# Reshaping an antibody Fv against a bacterial DUF4162 domain-containing protein

The site on this bacterial DUF4162 domain-containing protein poses a mixed chemical problem. Leucines and prolines offer nonpolar surface, but they lie among acids, bases and exposed backbone groups that need partners once water is displaced.

Target sequence: MDEADRCSRVGLMYQGQMLLQETPKNIRDLVPGDMIEIVPDDRLAAEKVLEDIPGVIEIQNYGERLHVIVDSGNQRIKKIKKSLRKNGLKIQDINITSPKMEEAFIHLIQDKIKGSSSELPGEEDKSGS

Starting Fv: VH: QVQLQESGPGLVAPSQSLSITCTVSGFLLKDYLLNWVRQPPGKGLEWLGMINLYGNTYYNSALKSRLSISKDNSKSQVFLKMNSLHTDDTARYYCARQWGHYLLYWGQGTTLTVSS VL: DIVLTQSPASLSASVGETVTITCRASGNIGMRLAWYQQKQGKSPQLLVYSALILIDGVPSRFSGSGSGTQYSLKINSLQPEDFGSYYCQHEEDNIFTFGGGTKLEIK

Predicted complex (target, then binder):
């Protein structure tokens, strides 16, 4: 493999293990839907409202920003705005964007954590023994 | 718990029109995207179309001229209408609720036979 | 439009064997690919999304791989409940496409 090929692929590492080696474009596809970036006036309050919105798959915190993975960005953005405003929250910025490397990495790590627990009796019984 | 159940006429003559109903429960239909998929006997899955939150529809381009998807949020029902039926339209018809770019929740399907 | 071509169309194997099913895309689809399992007379079930991520509750003997135009589903140590049909799927711009399917039969 030449130098150019190595530079175009990145390795995702977790706890000393290589989880995946792929191009940044392909790694972003690990996110199962679209992403909405939101800058609310109260991030914690917004997160709680968003957790109950239909079609929200995952919420990731980035300082003052929330990165909300949804089933469809174009379908959800209007309802997300309405729900946040109904709960008294101000939205400084809200955009539909492509998932980035960080969102893909967080999603994959969360999957690996679930995968580790799946070696136990069902997730629901949490027997862990 | 998310449930989808398809129902239809079972047997229909060629050249007639069809309406298949998907009745959903465990979620509000207005809040999710719904898809239709069919499977002829012994053959693979064929996507037919989808209806979004706002009632906009997207269709398989090969079948678009004969398909219509609509819904009634108050009845929790999605409808698939197909005109000008052929015997090749004999299949099991499924509705499915979208999750991201994928179809996570499926109904059991209902069989349509197109025969004289 | 993207076309997904699965191979083989059918496959016979015994319980305990390891099998690999492939899906080839007509153009670059990245990692936006899913695998579905359909047992005889039942609805399809999503097994793998984003080419490699297992849906919760899917046994770890299943694994997905690939990117770009070439994808594989591997089933280690086949169990009786694994026989059935398998489909790959891609979605882009609200249009869904399925592969032609692979029927996995008991030898």
């Amino acid at each position: 493999m030449d130098e150019a090929d190595r530079c175009s692929r990145v390795g995702l590492m977790y706890q000393g293990q290589m989880l995946l080696q792929e191009t940044p474009k392909n790694i972003r596809d690990l996110v199962p839907g679209d992403m909405i970036e939101i800058v609310p006036d109260d991030r914690l309050a917004a997160e709680k409202v968003l957790e109950d919105i239909p079609g929200v798959i995952e919420i990731q915190n980035y300082g003052e920003r929330l990165h909300v993975i949804v089933d469809s960005g174009n379908q959800r953005i209007k309802k997300i705005k309405k729900s946040l405003r109904k709960n008294g929250l101000k939205i400084q910025d809200i955009n539909i964007t492509s998932p980035k490397m960080e969102e893909a990495f967080i999603h994959l790590i969360q999957d690996k954590i679930k995968g580790s627990s799946s070696e136990l009796p069902g997730e629901e019984d949490k027997s862990g023994s | 718990q998310v449930q989808l159940q398809e129902s239809g006429p079972g047997l229909v003559a060629p050249s007639q029109s069809l309406s298949i109903t998907c009745t959903v429960s465990g979620f509000l239909l207005k809040d999710y995207l719904l898809n239709w998929v069919r499977q002829p006997p012994g053959k693979g899955l064929e996507w037919l179309g989808m209806i979004n939150l706002y009632g906009n529809t997207y269709y398989n381009s090969a079948l678009k001229s004969r398909l219509s998807i609509s819904k009634d949020n108050s009845k929790s029902q999605v409808f698939l209408k197909m005109n000008s039926l052929h015997t090749d339209d004999t299949a099991r018809y499924y509705c499915a609720r979208q999750w991201g770019h994928y179809l996570l929740y499926w109904g059991q399907g209902t069989t349509l036979t197109v025969s004289s | 439009d993207i076309v997904l071509t699965q191979s083989p169309a059918s496959l016979s194997a015994s319980v305990g064997e390891t099998v690999t099913i492939t899906c080839r895309a007509s153009g670059n689809i990245g990692m936006r690919l899913a695998w579905y399992q359909q047992k005889q007379g039942k609805s399809p079930q999503l097994l793998v999304y984003s080419a490699l991520i297992l849906i919760d509750g899917v046994p770890s003997r299943f694994s997905g791989s690939g990117s770009g135009t070439q994808y594989s589903l591997k089933i280690n140590s086949l169990q009786p409940e694994d026989f059935g049909s398998y489909y790959c799927q891609h979605e882009e711009d609200n249009i869904f496409t399925f592969g032609g399917g692979t029927k996995l039969e008991i030898k």

Every structure and outcome here reflects a computer model's picture of the interface, and none comes from an experiment. Numbering runs sequentially along each chain. Binder residues are marked VH or VL, and unmarked residues belong to the target. Each variant is built from and compared with the current lead, initially the starting Fv.

## CDR-H1 and its neighbours

Problem. Does Y to F at VH position 32 reduce the binder's hold on the target?

Solution. No, the predicted hold is about the same. Either ring packs against P54, so the hydroxyl seems dispensable in this setting. The lead stands.

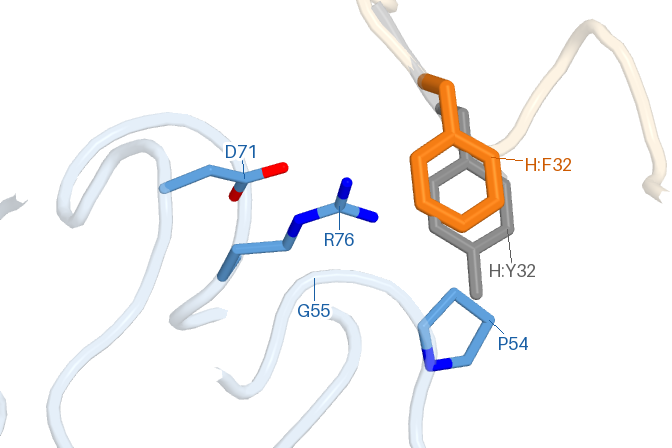
Y to F at VH position 32 near P54, G55, D71 and R76, with the old side chain gray, the new one orange and target residues blue. Each close-up shows one of several predicted models, with close polar atoms joined by dashes; the discussion ignores those that don't recur across predictions.

Problem. How would N to L at VH position 52, H to W at VH position 101 and I to T at VL position 53 change the interaction?

Solution. They are predicted to weaken it greatly and are dropped. VH N52 hydrogen-bonds to Q75, VH H101 pairs backbones with P32, and VL I53 rests on L30 and D111. No replacement keeps a steady contact, the binder shifts, and VH Y54 also loses Q75. Leucine cannot reproduce the amide's hydrogen bond, but any of the three could be responsible.

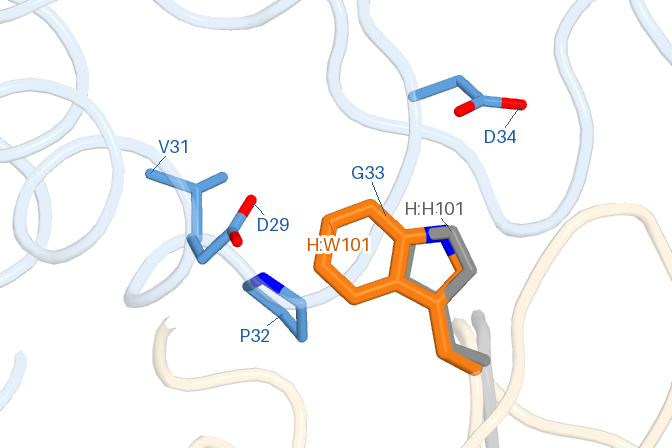
H to W at VH position 101, beside D29 and V31 through D34.

Problem. With L to Y at VH position 33, would the binder lose grip?

Solution. No, its modelled grip stays about level. The leucine only grazes the target, while tyrosine packs on S72 and Q75 and hydrogen-bonds to S72. However, VH L53 loses its backbone bond to Q75 and its contact with R76, perhaps cancelling the gain. The lead is unchanged.

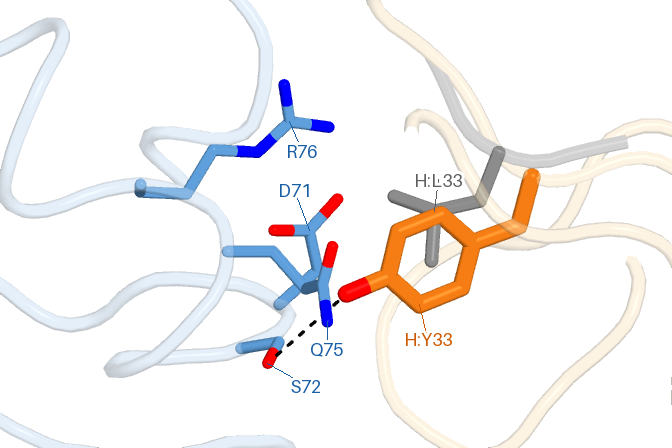
L to Y at VH position 33, beside D71, S72, Q75 and R76.

## CDR-H3 and the VL loops

Problem. True or false: G to H at VH position 100, R to N at VL position 32 and I to M at VL position 53 change binding very little.

Solution. False; predicted binding deteriorates sharply, and the variant is discarded. VH G100 lies close to P32, G33, I57 and D71, where a ring may not fit. VL R32 brushes D29, and VL I53 covers L30. The model finds no reliable placement for the variant, so crowding is only a guess.

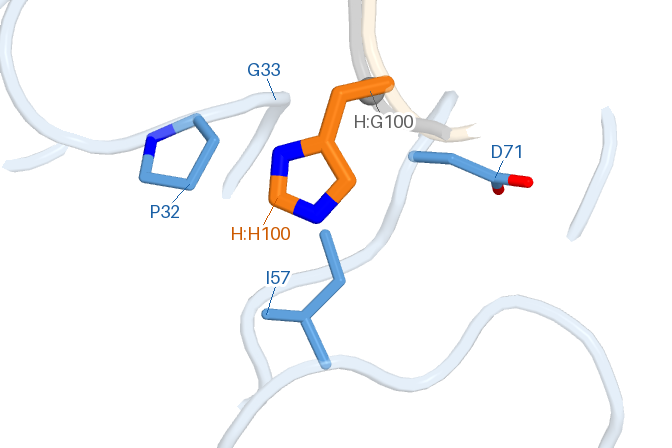
G to H at VH position 100, among P32, G33, I57 and D71.

Problem. True or false: K to N at VH position 30, L to F at VL position 52 and I to F at VL position 53 boost affinity.

Solution. False; computed affinity goes down, and the lead stays. VH N30 replaces a like-charge approach to K79 with a backbone hydrogen bond. VL F52 keeps L20 but trades L30 for L108, and VL F53 adds H107 and L108. Yet VL M31 and VL S50 lose their bonds to D29, and VH H101 stops packing on P32. The larger rings may disturb the fit nearby.

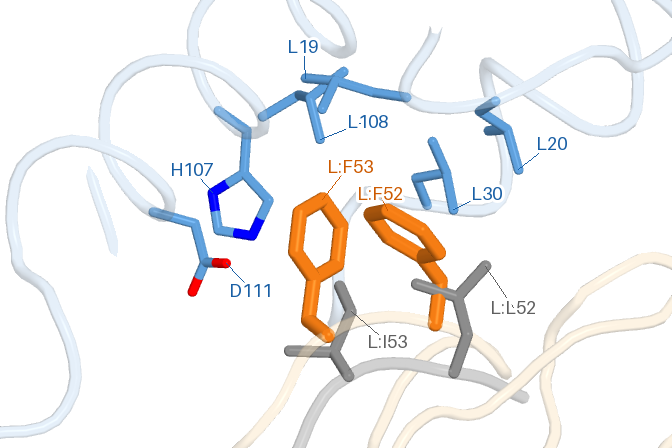
L to F at VL position 52 and I to F at VL position 53, near L20, L30, H107, L108 and D111.

Problem. Where does a variant with Y to V at VH position 102, I to V at VL position 29 and L to F at VL position 54 land relative to the current lead?

Solution. Far below it in the prediction, so it is set aside. VH Y102 packs on P32, whereas both VL residues only skim the target. Losing an aromatic face against proline is a plausible cost, but the variant has no dependable structure to check this against.

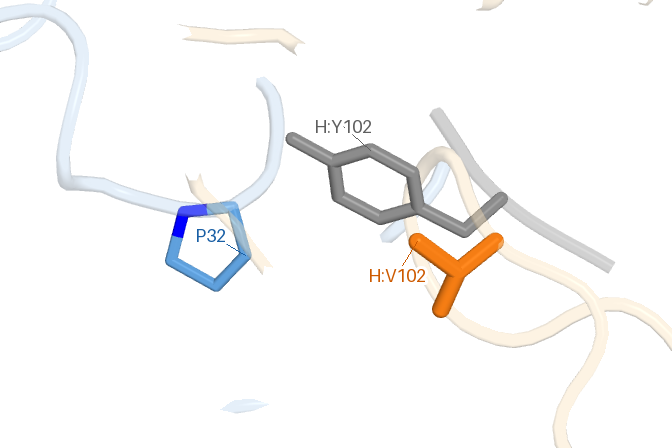
Y to V at VH position 102, beside P32.

## Around Q75 and P32

Problem. Do N to R at VH position 52, Y to S at VH position 54 and I to M at VL position 53 reduce the hold?

Solution. Yes, the predicted hold is reduced, and the lead is kept. VH R52 still touches Q75 but lacks the hydrogen bond, while VH S54 gives up tyrosine's packing and its bond to the Q75 backbone. VL M53 adds H107 and L108, and the binder shifts. The extra packing apparently cannot offset the losses at Q75.

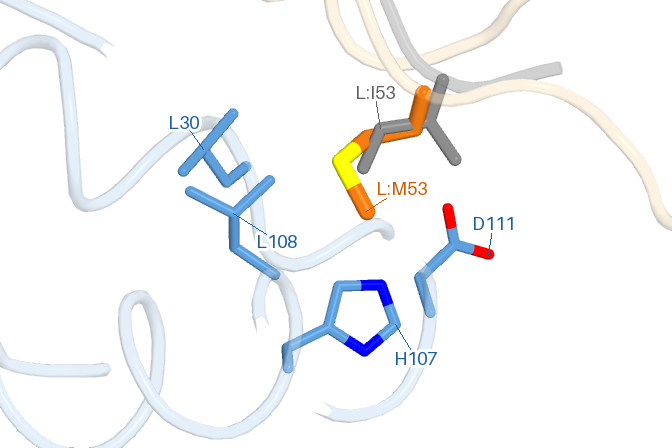
I to M at VL position 53, near L30, H107, L108 and D111.

Problem. How would K to R at VH position 30, G to E at VH position 100 and G to N at VL position 30 change the interaction?

Solution. They are expected to weaken it severely and are not kept. No credible complex emerges. Arginine retains the positive charge near K79, asparagine replaces a glycine beside N26 and D29, and glutamate puts bulk and negative charge near D71. VH position 100 is again a suspect, though never tested alone.

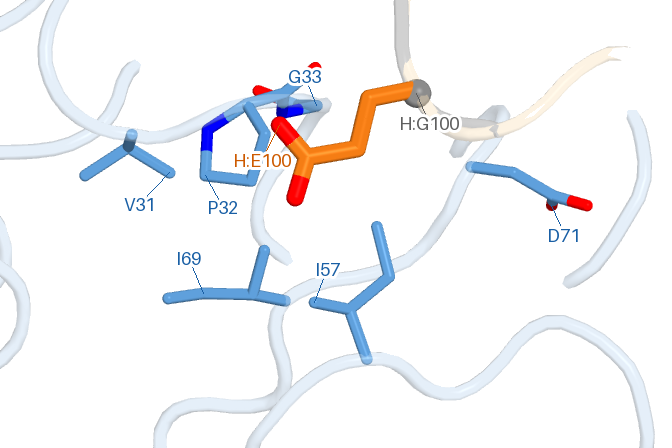
G to E at VH position 100, laid onto the earlier design's pose near P32, G33, I57 and D71.

Problem. With N to D at VH position 52, would the binder lose grip?

Solution. No, its predicted grip tightens, and this becomes the current lead. Aspartate is about the size of asparagine and preserves both the hydrogen bond and the packing at Q75, unlike leucine or arginine. Its charge may suit a helix carrying R76, K78 and K79. The like-charge approach of VH K30 to K79 also disappears in this model.

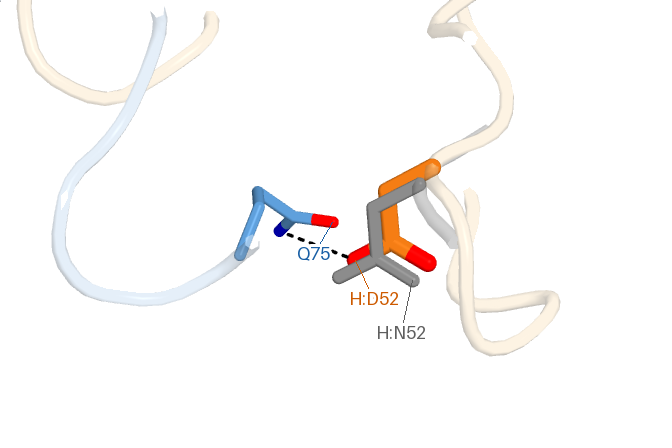
N to D at VH position 52, beside Q75.

Problem. True or false: L to M at VH position 33, H to K at VH position 101 and D to R at VL position 56 change binding very little.

Solution. False; predicted binding improves, and all three are carried forward. VH M33 adds D71 to the leucine's contact with Q75. VH K101 no longer packs on P32 but keeps the backbone pairing, and gains a salt bridge to D34 and a bond to the D71 backbone. VL R56 gives up K114, removes an acid near D111 and hydrogen-bonds to S118. Better charge matching is a likely explanation, though the credit cannot be divided.

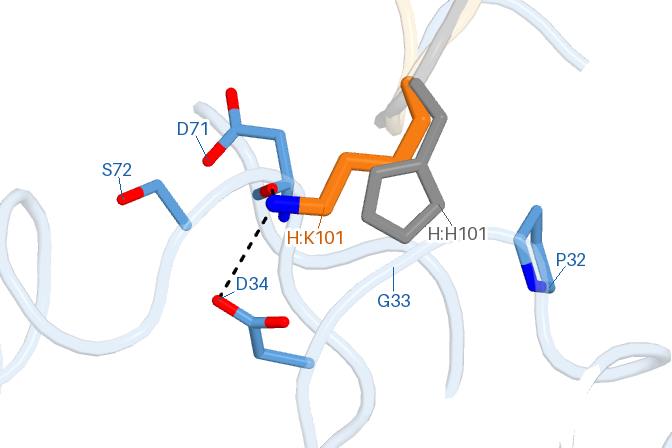
H to K at VH position 101, near P32, G33, D34, D71 and S72.

## The L30 patch and the flanking loops

Problem. True or false: Y to N at VH position 32, L to N at VH position 53 and S to L at VL position 50 boost affinity.

Solution. False; computed affinity falls steeply, and the lead stands. The asparagines lose the packing on P54 and on Q75, R76 and K79. VL L50 touches L30 and I109 but lacks serine's hydroxyl for bonding to the D29 and L30 backbone. The binder adopts a different orientation, plausibly because several anchors go at once.

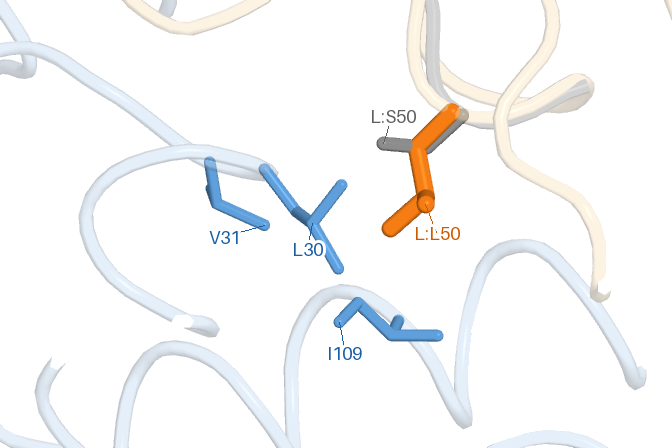
S to L at VL position 50, with the old binder laid onto the new pose near L30, V31 and I109.

Problem. Where does a variant with G to D at VH position 55, M to L at VL position 31 and I to L at VL position 53 land?

Solution. On par in the prediction, so the lead is retained. VH position 55 has no steady contact either way. VL L31 trades packing on E22 for D29 and keeps its backbone bond. VL L53 loses L108 and VL L52 loses L30, while VL R32 gains a salt bridge to D29 and VL Y49 a bond to D111. These changes seem to balance.

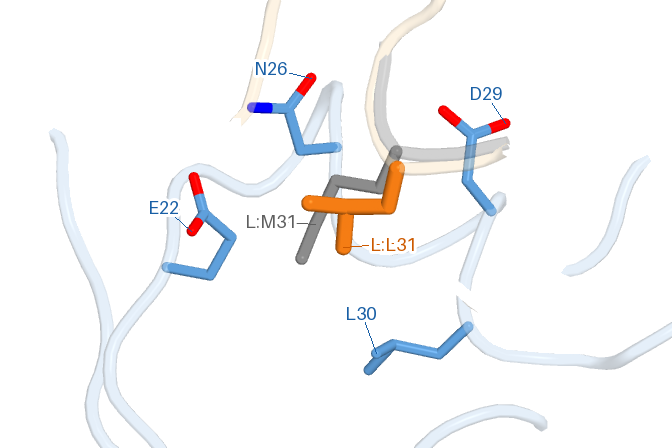
M to L at VL position 31, near E22, N26, D29 and L30.

Problem. Does I to L at VL position 53 alone reduce the hold?

Solution. No, the modelled hold is essentially unaffected. Leucine loses L108 but still covers L30, suggesting that either isomer serves. The lead keeps its isoleucine.

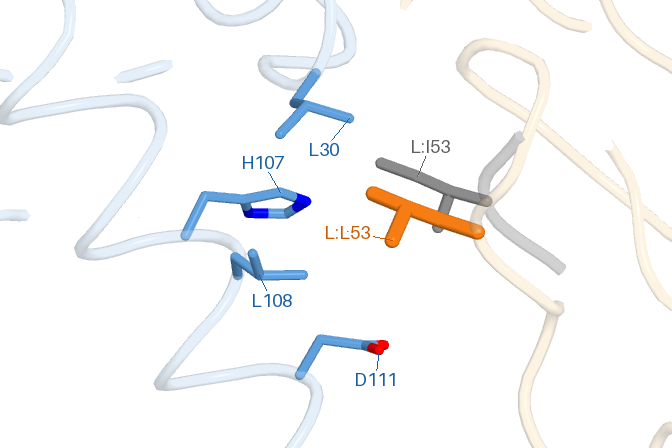
I to L at VL position 53, near L30, H107, L108 and D111.

Problem. How would Y to K at VH position 54, Y to F at VH position 105 and L to G at VL position 52 change the interaction?

Solution. They are predicted to weaken it and are dropped. VH K54 loses the packing and hydrogen bond at Q75, and VL G52 abandons L20 and L30. VH position 105 has no steady contact before or after. The binder shifts, also pulling VH M33 off Q75 and VH L53 off K79. Losing packing in both chains probably explains the decline.

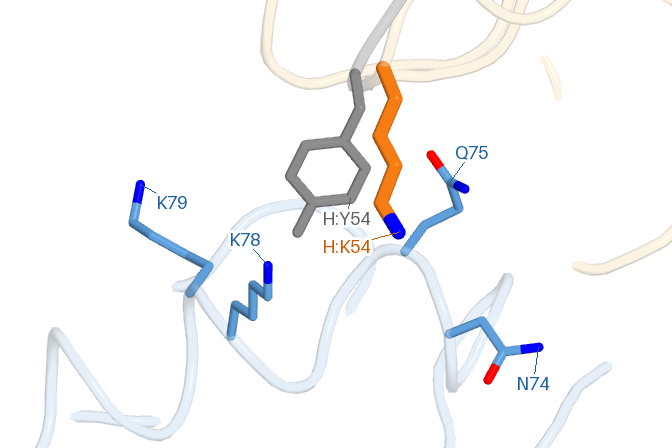
Y to K at VH position 54, near N74, Q75, K78 and K79.

## The target's tail and helices

Problem. With Q to L at VH position 98, I to L at VL position 53 and R to Y at VL position 56, would the binder lose grip?

Solution. No, its predicted grip tightens, and this becomes the current lead. Where arginine only bonds to S118, VL Y56 lies along K114, G115 and S117 through P121 and bonds to the S117 backbone. Salt bridges also appear from VH R97 to D125 and from VL R32 to D29. VL L53 keeps L30 and L108 and was neutral alone. Tyrosine is the likeliest contributor, although VH L98, with no steady target contact, could act indirectly.

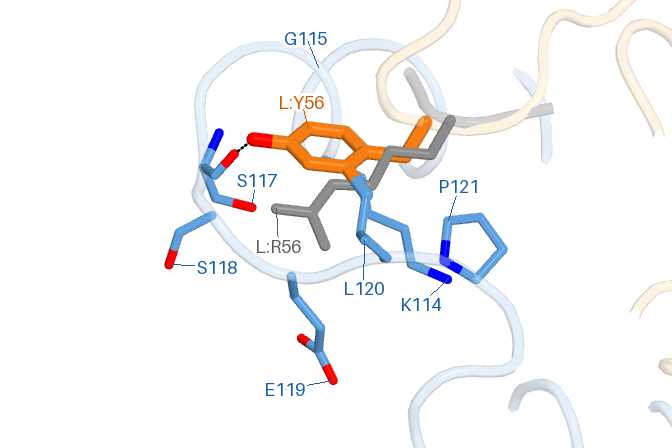
R to Y at VL position 56, along K114, G115 and S117 through P121.

Problem. True or false: L to M at VH position 53, R to E at VL position 32 and S to G at VL position 50 change binding very little.

Solution. False; predicted binding deteriorates, and the lead stays. VH M53 preserves the leucine's contacts. VL E32, however, turns the D29 salt bridge into a like-charge pairing, and VL G50 loses the hydrogen bonds to D29 and L30, making these two the likelier causes. The bridge to D125 and part of VL Y56's packing also vanish.

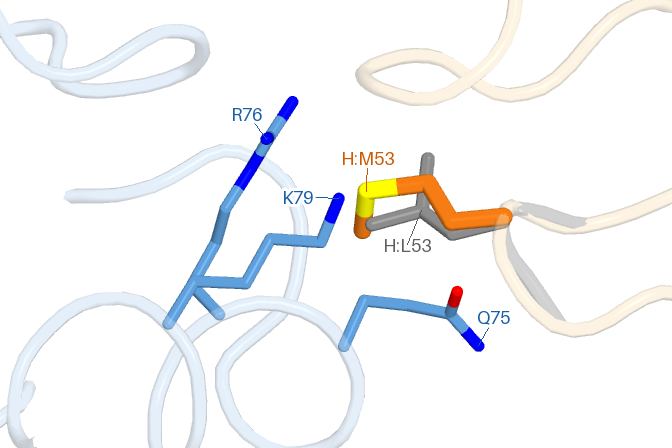
L to M at VH position 53, beside Q75, R76 and K79.

## The whole interface

The best design has M33, D52, L98 and K101 in VH, and L53 and Y56 in VL. It is predicted to bind far better than the start, with a confidently modelled interface, although VH K30 again sits near K79.

Final Fv: VH: QVQLQESGPGLVAPSQSLSITCTVSGFLLKDYMLNWVRQPPGKGLEWLGMIDLYGNTYYNSALKSRLSISKDNSKSQVFLKMNSLHTDDTARYYCARLWGKYLLYWGQGTTLTVSS VL: DIVLTQSPASLSASVGETVTITCRASGNIGMRLAWYQQKQGKSPQLLVYSALLLIYGVPSRFSGSGSGTQYSLKINSLQPEDFGSYYCQHEEDNIFTFGGGTKLEIK

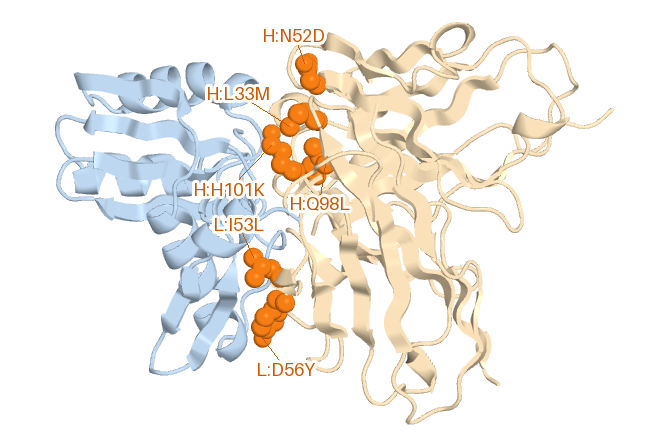
The final complex, with the target pale blue, the binder pale orange and side chains that differ from the start as orange spheres.

## What the predictions favor

Around Q75, the predictions favor a short acid at VH position 52, a hydrophobic side chain at VH position 53 and tyrosine at VH position 54, with VH D31 pairing with K79. Nearby, P54 takes an aromatic ring at VH position 32. Around P32, they favor retaining VH W99, VH G100 and VH Y102, with lysine at VH position 101 reaching D34.

At D29 and L30, they favor a positive charge at VL position 32, serine's hydroxyl at VL position 50 and medium aliphatic side chains at VL positions 31, 52 and 53. Tyrosine at VL position 56 engages the target's tail, though such a polar terminal segment may be mobile.

Most of these preferences are inferred from grouped substitutions. They argue against enlarging VH G100, placing an acid beside D29, stripping away packing residues, and adding bulk at the expense of existing hydrogen bonds.